Antibody Fv design against an AlpA family phage regulatory protein from Burkholderiales

Target sequence: MSEPVIPSGAQCLPPAKARAKFGKGNTWLWDKVKNDPDFPKPVYLGPKSPVFIEQHLDAYIAKCALRSAEAV

Starting heavy and light chains, each numbered sequentially from its first residue: VH: EVKLVESGGGLVKPGGSLKLSCTASGIIHEYGVESWVRQIPEKRLEWVASILYNGKKSYPDSVKGRFTISRDNVRNILYLQMSSLRSEDTALYYCARSDGDDYWGQGTLVTVSS VL: DIVMTQAAFSNPVTLGTSASISCRSTKSLVNSNGVTYLYWYLQKPGQSPQLLIYQGSNRASGVPDRFSSSGSGTDFTLRISRVEAEDVGVYYCAQDKNFTETFGGGTKLEIK

This is the structural model for those sequences.
């Protein structure tokens, strides 16, 4: 009886909307999922229903912005 | 681009077994969903199996216990092992991959007949 | 299982006009986070199915914006504006709620 844990108030984005936050294509998105340990993994709500939790994507963006500021 | 090709279909008697294969070429994103969908000629589509990147498998009740989806990650081959076949399993079997884009093979025909 | 129901035929349409295809489910296809488990496929004569719309109203890659899906809950409509000859085929709705997938019986679109 285990269901995916989705934070209260979370917005679930299909892959198209998730990658649109970055202005990137499908290949970029899935390469990030595979190769970047900081990038959120998808949650499956059905066998053909991967989604990304928007709050997790926003946290990733914030982490990237902090790294850029620290490098200056 | 991804190209999917099914093989292994044929004529089999009720109660028999058959193993279908689906080979993939092109760029394969490992976090997609791979599935088998069958179509009774000129009739509806019926999903029969899915496998996620983490190995989770799903089946409808109509085939559960008789069909097993699996994959060879090294060779990029998707399989459907079918056993205890019935005449109702006669169909064109497609493999499909979904990762935001949708890819289907051309199908392989399975005929279950006395 | 959730049953998806479509009429087997649409009224034949004139090229360049709009067509609508309806689909109804026996249970709601929306979850509490607003995700809709609805999909539309086109199967052109002699071809494999191709995805048009996923997760409610999102167009698949390469699908023109003259295809759109509307509705909520249990009643859904695929709308095709400016119908072209290449749009001939059978349109299926599908759902994948509760980790099972079911397809409607398909609606054949014909050009008059």
């Amino acid at each position: 009886m285990s269901e995916p844990v989705i934070p209260s108030g979370a917005q679930c984005l299909p892959p198209a909307k998730a990658r649109a936050k970055f202005g990137k294509g499908n290949t970029w998105l899935w390469d990030k999922v595979k190769n970047d340990p900081d990038f959120p993994k998808p949650v499956y709500l059905g066998p053909k229903s991967p989604v990304f939790i928007e709050q997790h994507l926003d946290a990733y963006i914030a982490k990237c912005a902090l790294r850029s500021a620290e490098a200056v | 681009e991804v190209k999917l090709v099914e093989s292994g279909g044929g004529l089999v008697k009720p109660g028999g077994s058959l193993k279908l294969s689906c080979t993939a070429s092109g760029i394969i994103h490992e976090y997609g969903v791979e599935s088998w969908v069958r179509q009774i000629p000129e009739k509806r589509l019926e999903w029969v199996a899915s496998i996620l990147y983490n190995g989770k498998k799903s089946y409808p009740d109509s085939v559960k216990g008789r069909f097993t989806i699996s994959r060879d990650n090294v060779r990029n081959i998707l399989y459907l092992q079918m056993s205890s076949l019935r005449s109702e399993d006669t169909a064109l079997y497609y493999c499909a991959r979904s990762d935001g884009d949708d890819y289907w093979g051309q199908g392989t025909l399975v005929t279950v007949s006395s | 299982d959730i049953v998806m129901t479509q009429a087997a035929f649409s009224n034949p349409v004139t090229l360049g006009t709009s067509a609508s295809i309806s689909c109804r489910s026996t249970k709601s296809l929306v979850n509490s986070n607003g995700v809709t488990y609805l999909y539309w496929y086109l199967q052109k004569p002699g071809q494999s199915p191709q995805l048009l719309i996923y997760q409610g109203s999102n167009r698949a890659s390469g699908v023109p914006d003259r295809f759109s899906s509307s509705g909520s809950g249990t009643d859904f409509t695929l709308r095709i504006s400016r119908v072209e000859a290449e749009d001939v085929g059978v349109y299926y709705c599908a759902q994948d709620k509760n980790f099972t997938e079911t397809f409607g019986g398909g609606t054949k679109l014909e050009i008059k």

All structures and effects described here are model predictions, and none has been checked by experiment.

The first variant changes heavy-chain His29 to Glu and Asp99 to Trp. His29 rests against target Thr27 and Trp30, while Asp99 hydrogen-bonds to target Asn26 and, through its backbone, to Trp30. According to the structural model, the pair decreases binding. Glu29 only grazes target Lys34 and Trp99 only grazes Trp30, so the added bulk apparently fails to replace the lost contacts. The starting design remains the incumbent.

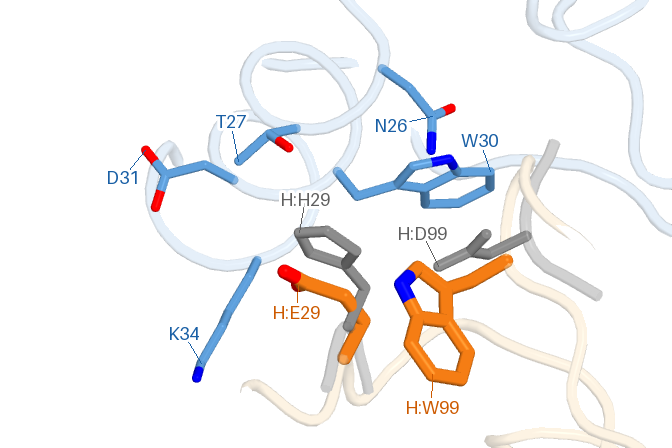
Heavy-chain His29 to Glu and Asp99 to Trp near target Asn26, Thr27, Trp30 and Lys34, with old side chains gray, new ones orange and target residues blue. Dashes in these pictures mark polar contacts in a single prediction; only those that persist from model to model count as bonds in the text.

Next come heavy-chain Val33 to Arg and light-chain Tyr39 to Met. Val33 sits against target Tyr44 and Pro47, and Tyr39 hydrogen-bonds to target Ser49 and the Lys48 backbone. The predicted binding verdict is strongly unfavorable. The model cannot place the antibody reliably, though a long, charged arginine plausibly crowds the spot valine fills.

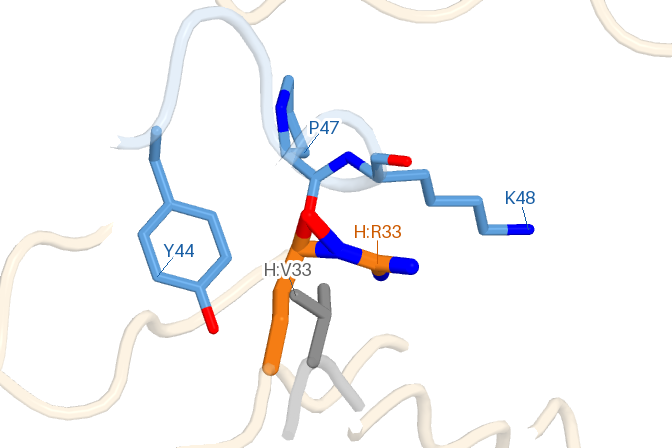
Heavy-chain Val33 to Arg, with target Tyr44, Pro47 and Lys48.

Heavy-chain Leu52 to Gly removes a side chain touching target Tyr44, and light-chain Tyr37 to His alters a ring lying against target Leu45 and Ser49. Essentially no effect on affinity is expected, and the incumbent stays. Gly52 has no stable contact, while His37 keeps Leu45 and hydrogen-bonds to Ser49. Either the leucine contributes little or the histidine compensates.

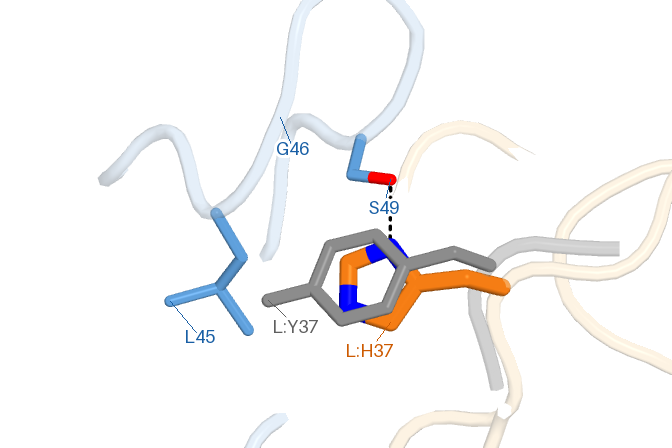
Light-chain Tyr37 to His, with target Leu45, Gly46 and Ser49.

Another variant combines heavy-chain Tyr53 to Arg and Asp101 to Pro with light-chain Tyr37 to Arg and Tyr54 to Asp. The original residues meet, respectively, target Tyr44, Asn26, Leu45 with Ser49, and the Ala16 backbone. In the model, binding decreases. Arg37 retains Leu45 and bonds to the Ser49 backbone, but the other replacements hardly reach the target. Light-chain Tyr39 and Asp96 also lose their hydrogen bonds to the Ser49 side chain, suggesting a general loosening.

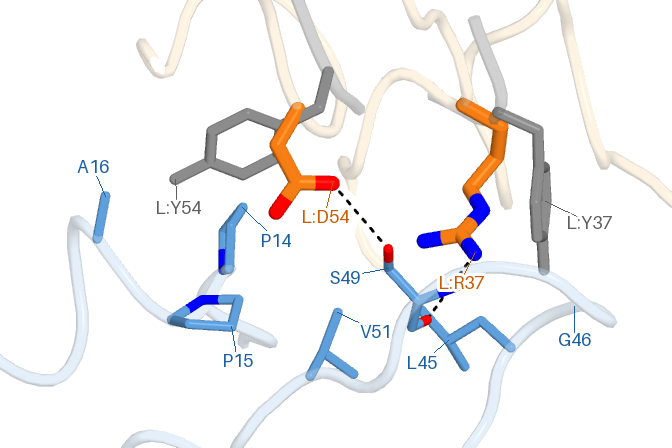
Light-chain Tyr37 to Arg and Tyr54 to Asp, with target Pro15, Ala16, Leu45 and Ser49.

Heavy-chain Asp101 to Glu lengthens the partner of target Asn26. It comes with light-chain Asp96 to Ser, at a residue that lies against target Gly46 and Pro47 and hydrogen-bonds to Ser49 and the Lys48 and Ser49 backbone. For this pair, the computed verdict is unfavorable, with no dependable binding geometry. A carboxylate suits the backbone amides of a loop, and serine may be unable to replace it.

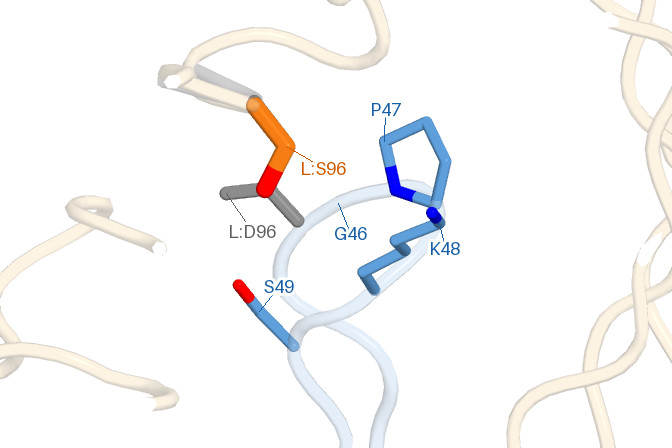
Light-chain Asp96 to Ser, with target Gly46, Pro47, Lys48 and Ser49.

Light-chain Asp96 to Tyr puts a ring at that same loop, alongside heavy-chain Leu52 to Phe next to target Tyr44. The expected effect on affinity is detrimental. The modelled complex is uncertain, but tyrosine probably fits poorly where a compact acid makes close hydrogen bonds.

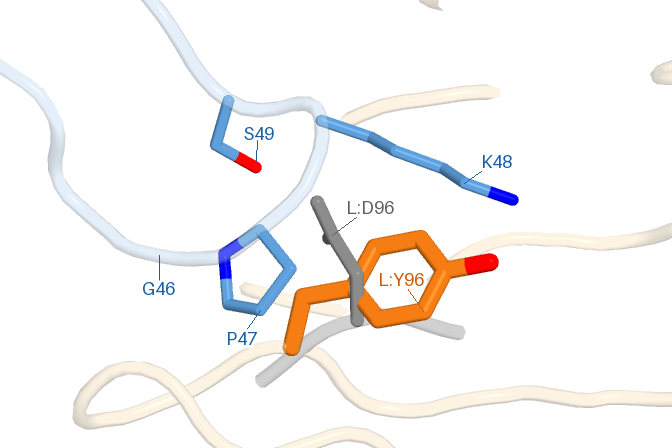
Light-chain Asp96 to Tyr, with target Gly46, Pro47, Lys48 and Ser49.

Heavy-chain Asp101 to Arg, opposite target Asn26, is joined by light-chain Val35 to Arg, Tyr39 to Phe and Phe99 to Tyr. Val35 touches target Cys12, Leu45 and Val51, Tyr39 bonds to Lys48 and Ser49, and Phe99 covers Tyr44 through Pro47. The model predicts a large decrease in binding and settles on no trustworthy arrangement. A charge at the hydrophobic Val35 site is one possible cause among several.

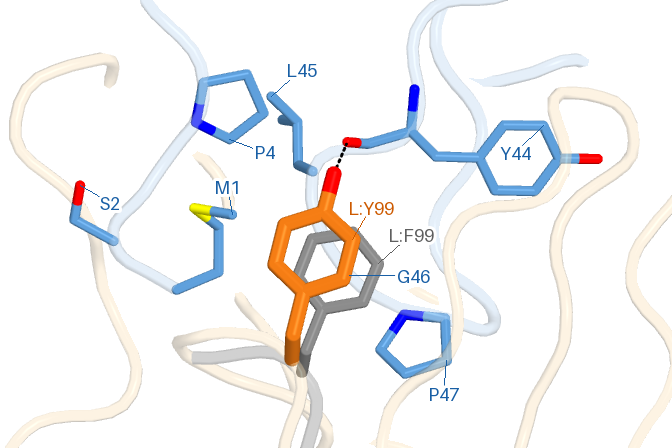
Light-chain Phe99 to Tyr, with target Tyr44, Leu45, Gly46 and Pro47.

Heavy-chain Gly100 to Arg adds a side chain at the edge of target Asn26, while light-chain Phe99 to Leu removes the ring over target Tyr44 through Pro47. Here the predicted verdict is unfavorable. The antibody's placement is unresolved, and either restricting the glycine's loop or shrinking the Phe99 surface could be responsible.

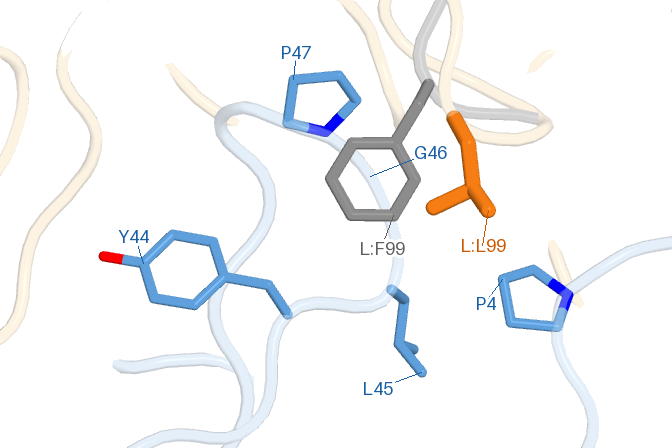
Light-chain Phe99 to Leu, with target Tyr44, Leu45, Gly46 and Pro47.

The next variant has heavy-chain Tyr31 to Lys and Leu52 to Ile, with light-chain Phe99 to Met and Thr100 to Leu. Tyr31 lies against target Trp30, Val33 and Lys34, hydrogen-bonding to Lys41 and, by its backbone, to Tyr44. Leu52 and Phe99 also meet target Tyr44, and Thr100 skims Pro47. The computed effect on affinity is detrimental. No clear structure emerges, although Lys31 might be repelled by the target's nearby lysines.

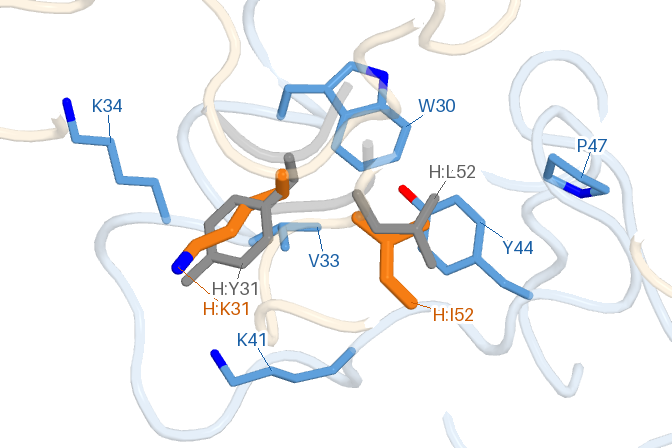
Heavy-chain Tyr31 to Lys and Leu52 to Ile, with target Trp30, Lys34, Lys41 and Tyr44.

Heavy-chain His29 to Ser and Glu30 to Asp accompany light-chain Asn33 to Lys and Val35 to Phe. His29 meets target Thr27 and Trp30, Glu30 brushes Lys34, Asn33 touches Cys12, and Val35 touches Cys12, Leu45 and Val51. According to the model, these substitutions weaken binding. The docking is too uncertain to reveal why, but phenylalanine may be too large for valine's niche.

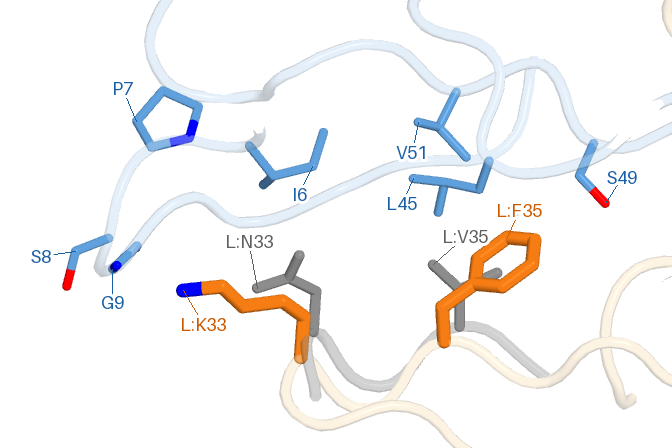
Light-chain Val35 to Phe and Asn33 to Lys, with target Pro7, Leu45 and Val51.

Heavy-chain Ser50 to Asp, Leu52 to Gly and Asp101 to Ser are combined with light-chain Tyr37 to Asp. Ser50 skims target Pro47, Leu52 meets Tyr44, Asp101 bonds to Asn26, and Tyr37 covers Leu45 and Ser49. The modelled verdict is strongly unfavorable, without a credible complex. Since Gly52 is tolerated in an earlier variant, suspicion falls more on the new acids beside nonpolar target residues, or on losing Asp101.

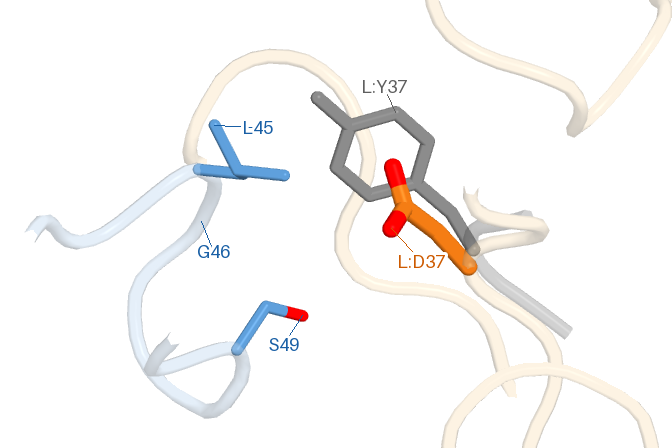
Light-chain Tyr37 to Asp, with target Leu45, Gly46 and Ser49.

Heavy-chain Tyr53 to Phe and Asp101 to Thr alter the contacts with target Tyr44 and Asn26. With them, light-chain Tyr39 to Arg and Asp96 to Gly replace residues bonded to target Lys48 and Ser49. The expected effect on affinity is severely detrimental, and the binding mode is undetermined. Removing an acid and adding a positive charge beside Lys48 is a likely contributor.

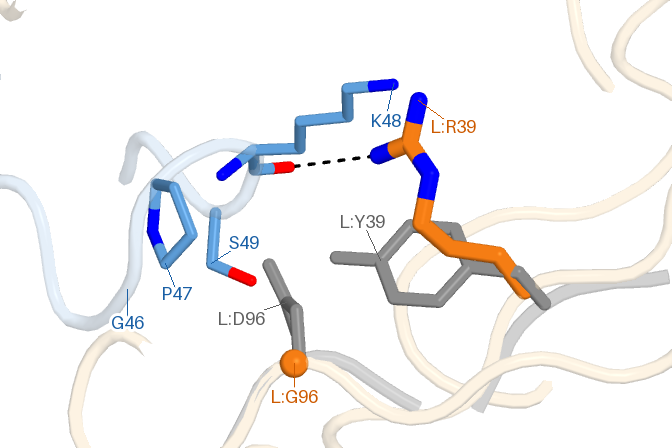
Light-chain Asp96 to Gly and Tyr39 to Arg, with target Pro47, Lys48 and Ser49.

Heavy-chain Leu52 to Ser and Gly100 to Pro come with light-chain Tyr37 to Arg and Ser61 to Thr. Leu52 touches target Tyr44 and Tyr37 touches Leu45 and Ser49, whereas Gly100 and Ser61 only approach Asn26 and Arg19. The structural model indicates decreased binding but gives no firm contacts to explain it. Proline may distort the heavy-chain loop, and arginine may suit Leu45 less than a ring does.

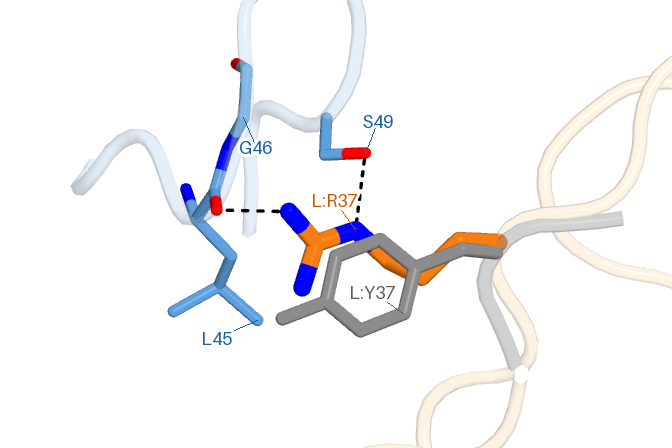
Light-chain Tyr37 to Arg, with target Leu45, Gly46 and Ser49.

Heavy-chain Tyr31 to Thr and light-chain Phe99 to Gln replace the rings facing the target's Trp30 to Lys34 helix and its Tyr44 to Pro47 stretch. The predicted binding verdict is about neutral, so the incumbent stands. Thr31 keeps target Val33 and Lys34, while Gln99 hydrogen-bonds to the Tyr44 and Leu45 backbone. Those bonds may offset lost packing in a way that leucine or methionine at light-chain position 99 cannot.

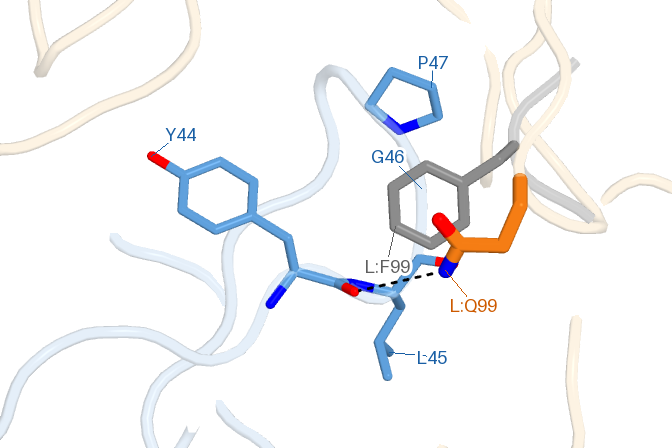
Light-chain Phe99 to Gln, with target Tyr44, Leu45, Gly46 and Pro47.

Heavy-chain Tyr31 to Phe and light-chain Tyr37 to Phe each remove a hydroxyl. Tyr31 hydrogen-bonds to target Lys41 beside Trp30, Val33 and Lys34, and Tyr37 lies against Leu45 and Ser49. The computed effect on affinity is beneficial, and this variant becomes the incumbent. Both rings keep their neighbors, with Phe31 now resting against Lys41 and retaining its backbone bond to Tyr44. These sites seem to reward nonpolar contact, although the two contributions cannot be separated.

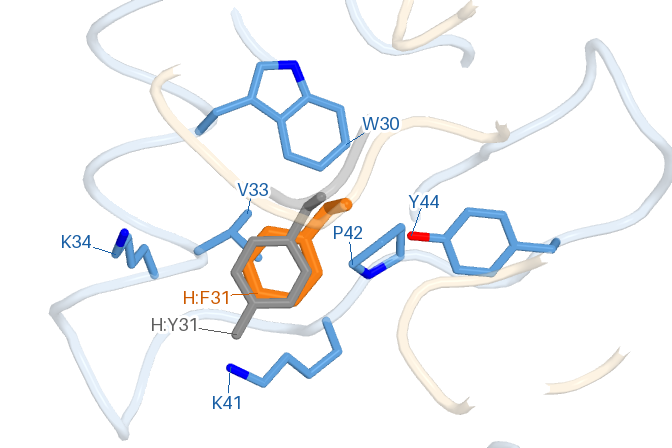
Heavy-chain Tyr31 to Phe, with target Trp30, Val33, Lys34, Lys41 and Tyr44.

On that background come heavy-chain Val33 to Ala and Leu52 to Ile, with light-chain Asn33 to Arg and Tyr39 to Gln. Val33 meets target Tyr44 and Pro47, and Leu52 meets Tyr44. In the incumbent, Asn33 touches target Cys12 and bonds to the Pro7 and Ala10 backbone, while Tyr39 touches Lys48 and bonds to Ser49. According to the model, binding increases greatly, and all four substitutions carry forward into the new incumbent.

Ala33 and Ile52 preserve their contacts, Arg33 keeps the backbone bonds but leaves Cys12, and Gln39 keeps Lys48 without bonding to Ser49. Heavy-chain Phe31 gives up target Trp30 and gains Met1 and Pro42. Smaller residues at heavy-chain 33 and light-chain 39 may let the target settle differently, but the contacts do not fully explain the gain.

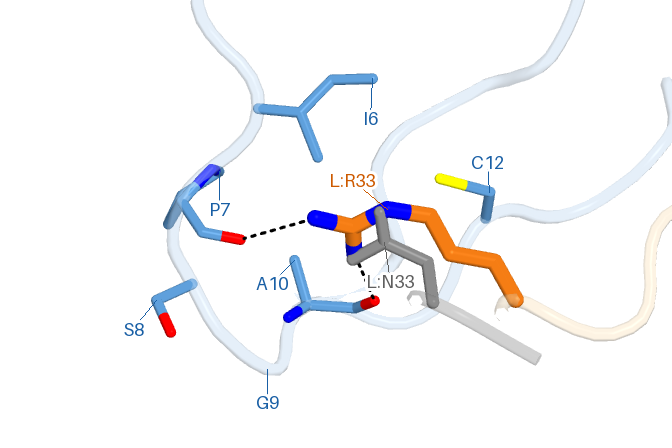
Light-chain Asn33 to Arg, with target Pro7, Ala10 and Cys12.

Heavy-chain Tyr53 to Asp and Gly100 to Pro are then combined with light-chain Tyr54 to Phe and Asp96 to Glu. Tyr53 now contacts target Met1, Glu3, Pro42 and Tyr44, and Gly100 bonds through its backbone to Asn26. Tyr54 meets target Pro15 and bonds to the Ala16 backbone, while Asp96 holds Gly46 through Ser49. The predicted verdict is strongly unfavorable. Asp53 and Phe54 scarcely reach the target, and Pro100 trades the Asn26 bond for contact with Trp30. Glu96 loses Pro47 but keeps its hydrogen bonds, so much of the damage probably lies elsewhere.

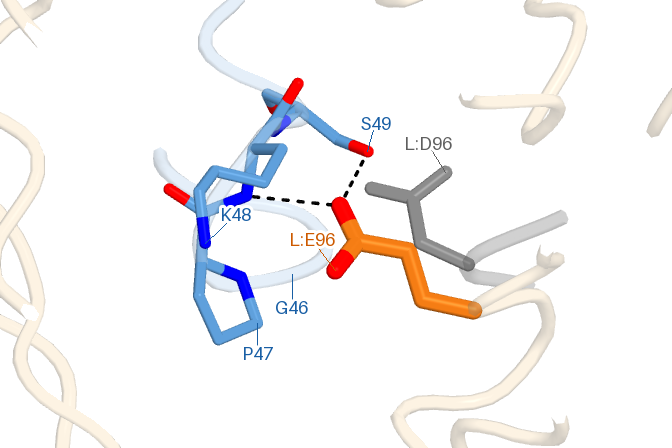
Light-chain Asp96 to Glu, with target Gly46, Pro47, Lys48 and Ser49.

Light-chain Arg33 to Lys and Phe37 to Tyr alter the residues that bond to the target's Pro7 and Ala10 backbone and cover its Leu45 and Ser49. The expected effect on affinity is detrimental. Lys33 touches Cys12 but loses the backbone bonds, and Tyr37 keeps its packing while adding a bond to target Glu3. Heavy-chain Asn54 loses its own bond to Glu3. Lysine's single amine may bridge backbone carbonyls less well than arginine's guanidinium, though the restored hydroxyl could also contribute.

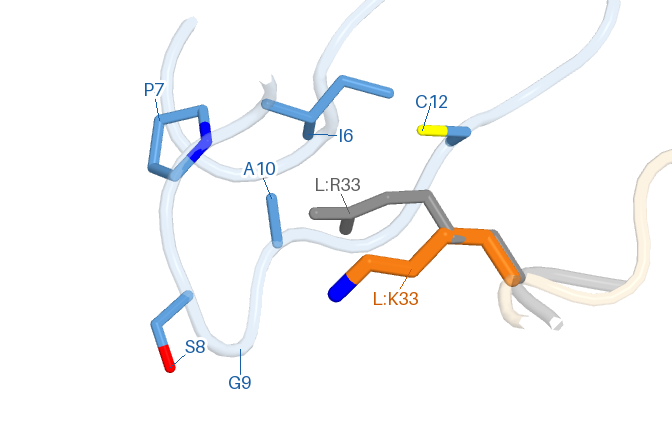
Light-chain Arg33 to Lys, with target Pro7, Ala10 and Cys12.

The best design overall carries heavy-chain Phe31, Ala33 and Ile52 with light-chain Arg33, Phe37 and Gln39. Its interface is modelled with confidence, and it is predicted to bind far better than the start.

Final sequences: VH: EVKLVESGGGLVKPGGSLKLSCTASGIIHEFGAESWVRQIPEKRLEWVASIIYNGKKSYPDSVKGRFTISRDNVRNILYLQMSSLRSEDTALYYCARSDGDDYWGQGTLVTVSS VL: DIVMTQAAFSNPVTLGTSASISCRSTKSLVNSRGVTFLQWYLQKPGQSPQLLIYQGSNRASGVPDRFSSSGSGTDFTLRISRVEAEDVGVYYCAQDKNFTETFGGGTKLEIK

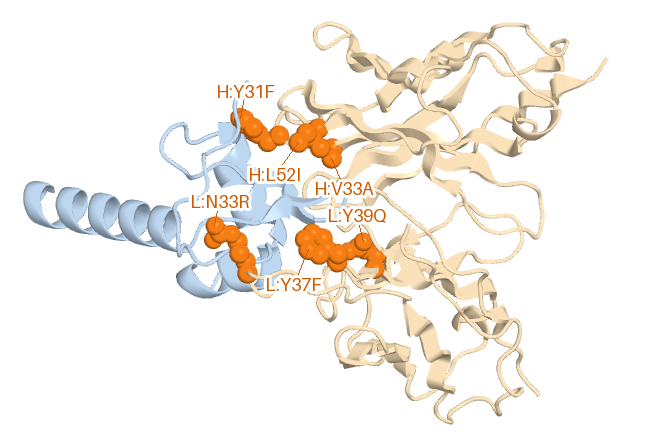
The whole final complex, with the target pale blue, the binder pale orange and side chains that differ from the start as orange spheres.

The predictions favor a binder centered on target Tyr44 through Ser49. On the light chain, this means a compact acid at 96 for the loop backbone, Glu101 in a salt bridge with target Lys48, small hydrophobic Val35 and aromatic Phe37 against target Leu45, and Gln39 beside Lys48. Light-chain 99 suits phenylalanine, or possibly a glutamine that bonds to the backbone. On the heavy chain, a small residue at 33, with Ile52 and Tyr53, surrounds target Tyr44, and Phe31 fits among target Val33, Lys34 and Lys41. At the margins, light-chain Arg33 and Tyr54 and heavy-chain Gly100 supply hydrogen bonds.

The predictions argue against bulk at heavy-chain 33, large or charged residues at light-chain 35, charges at light-chain 37, and positive charges facing the target's lysines. Replacing light-chain Asp96 or Tyr54, or heavy-chain Tyr53, Gly100 or Asp101, also accompanies weaker predicted binding each time. Because every variant combines substitutions, these preferences for individual positions remain inferences.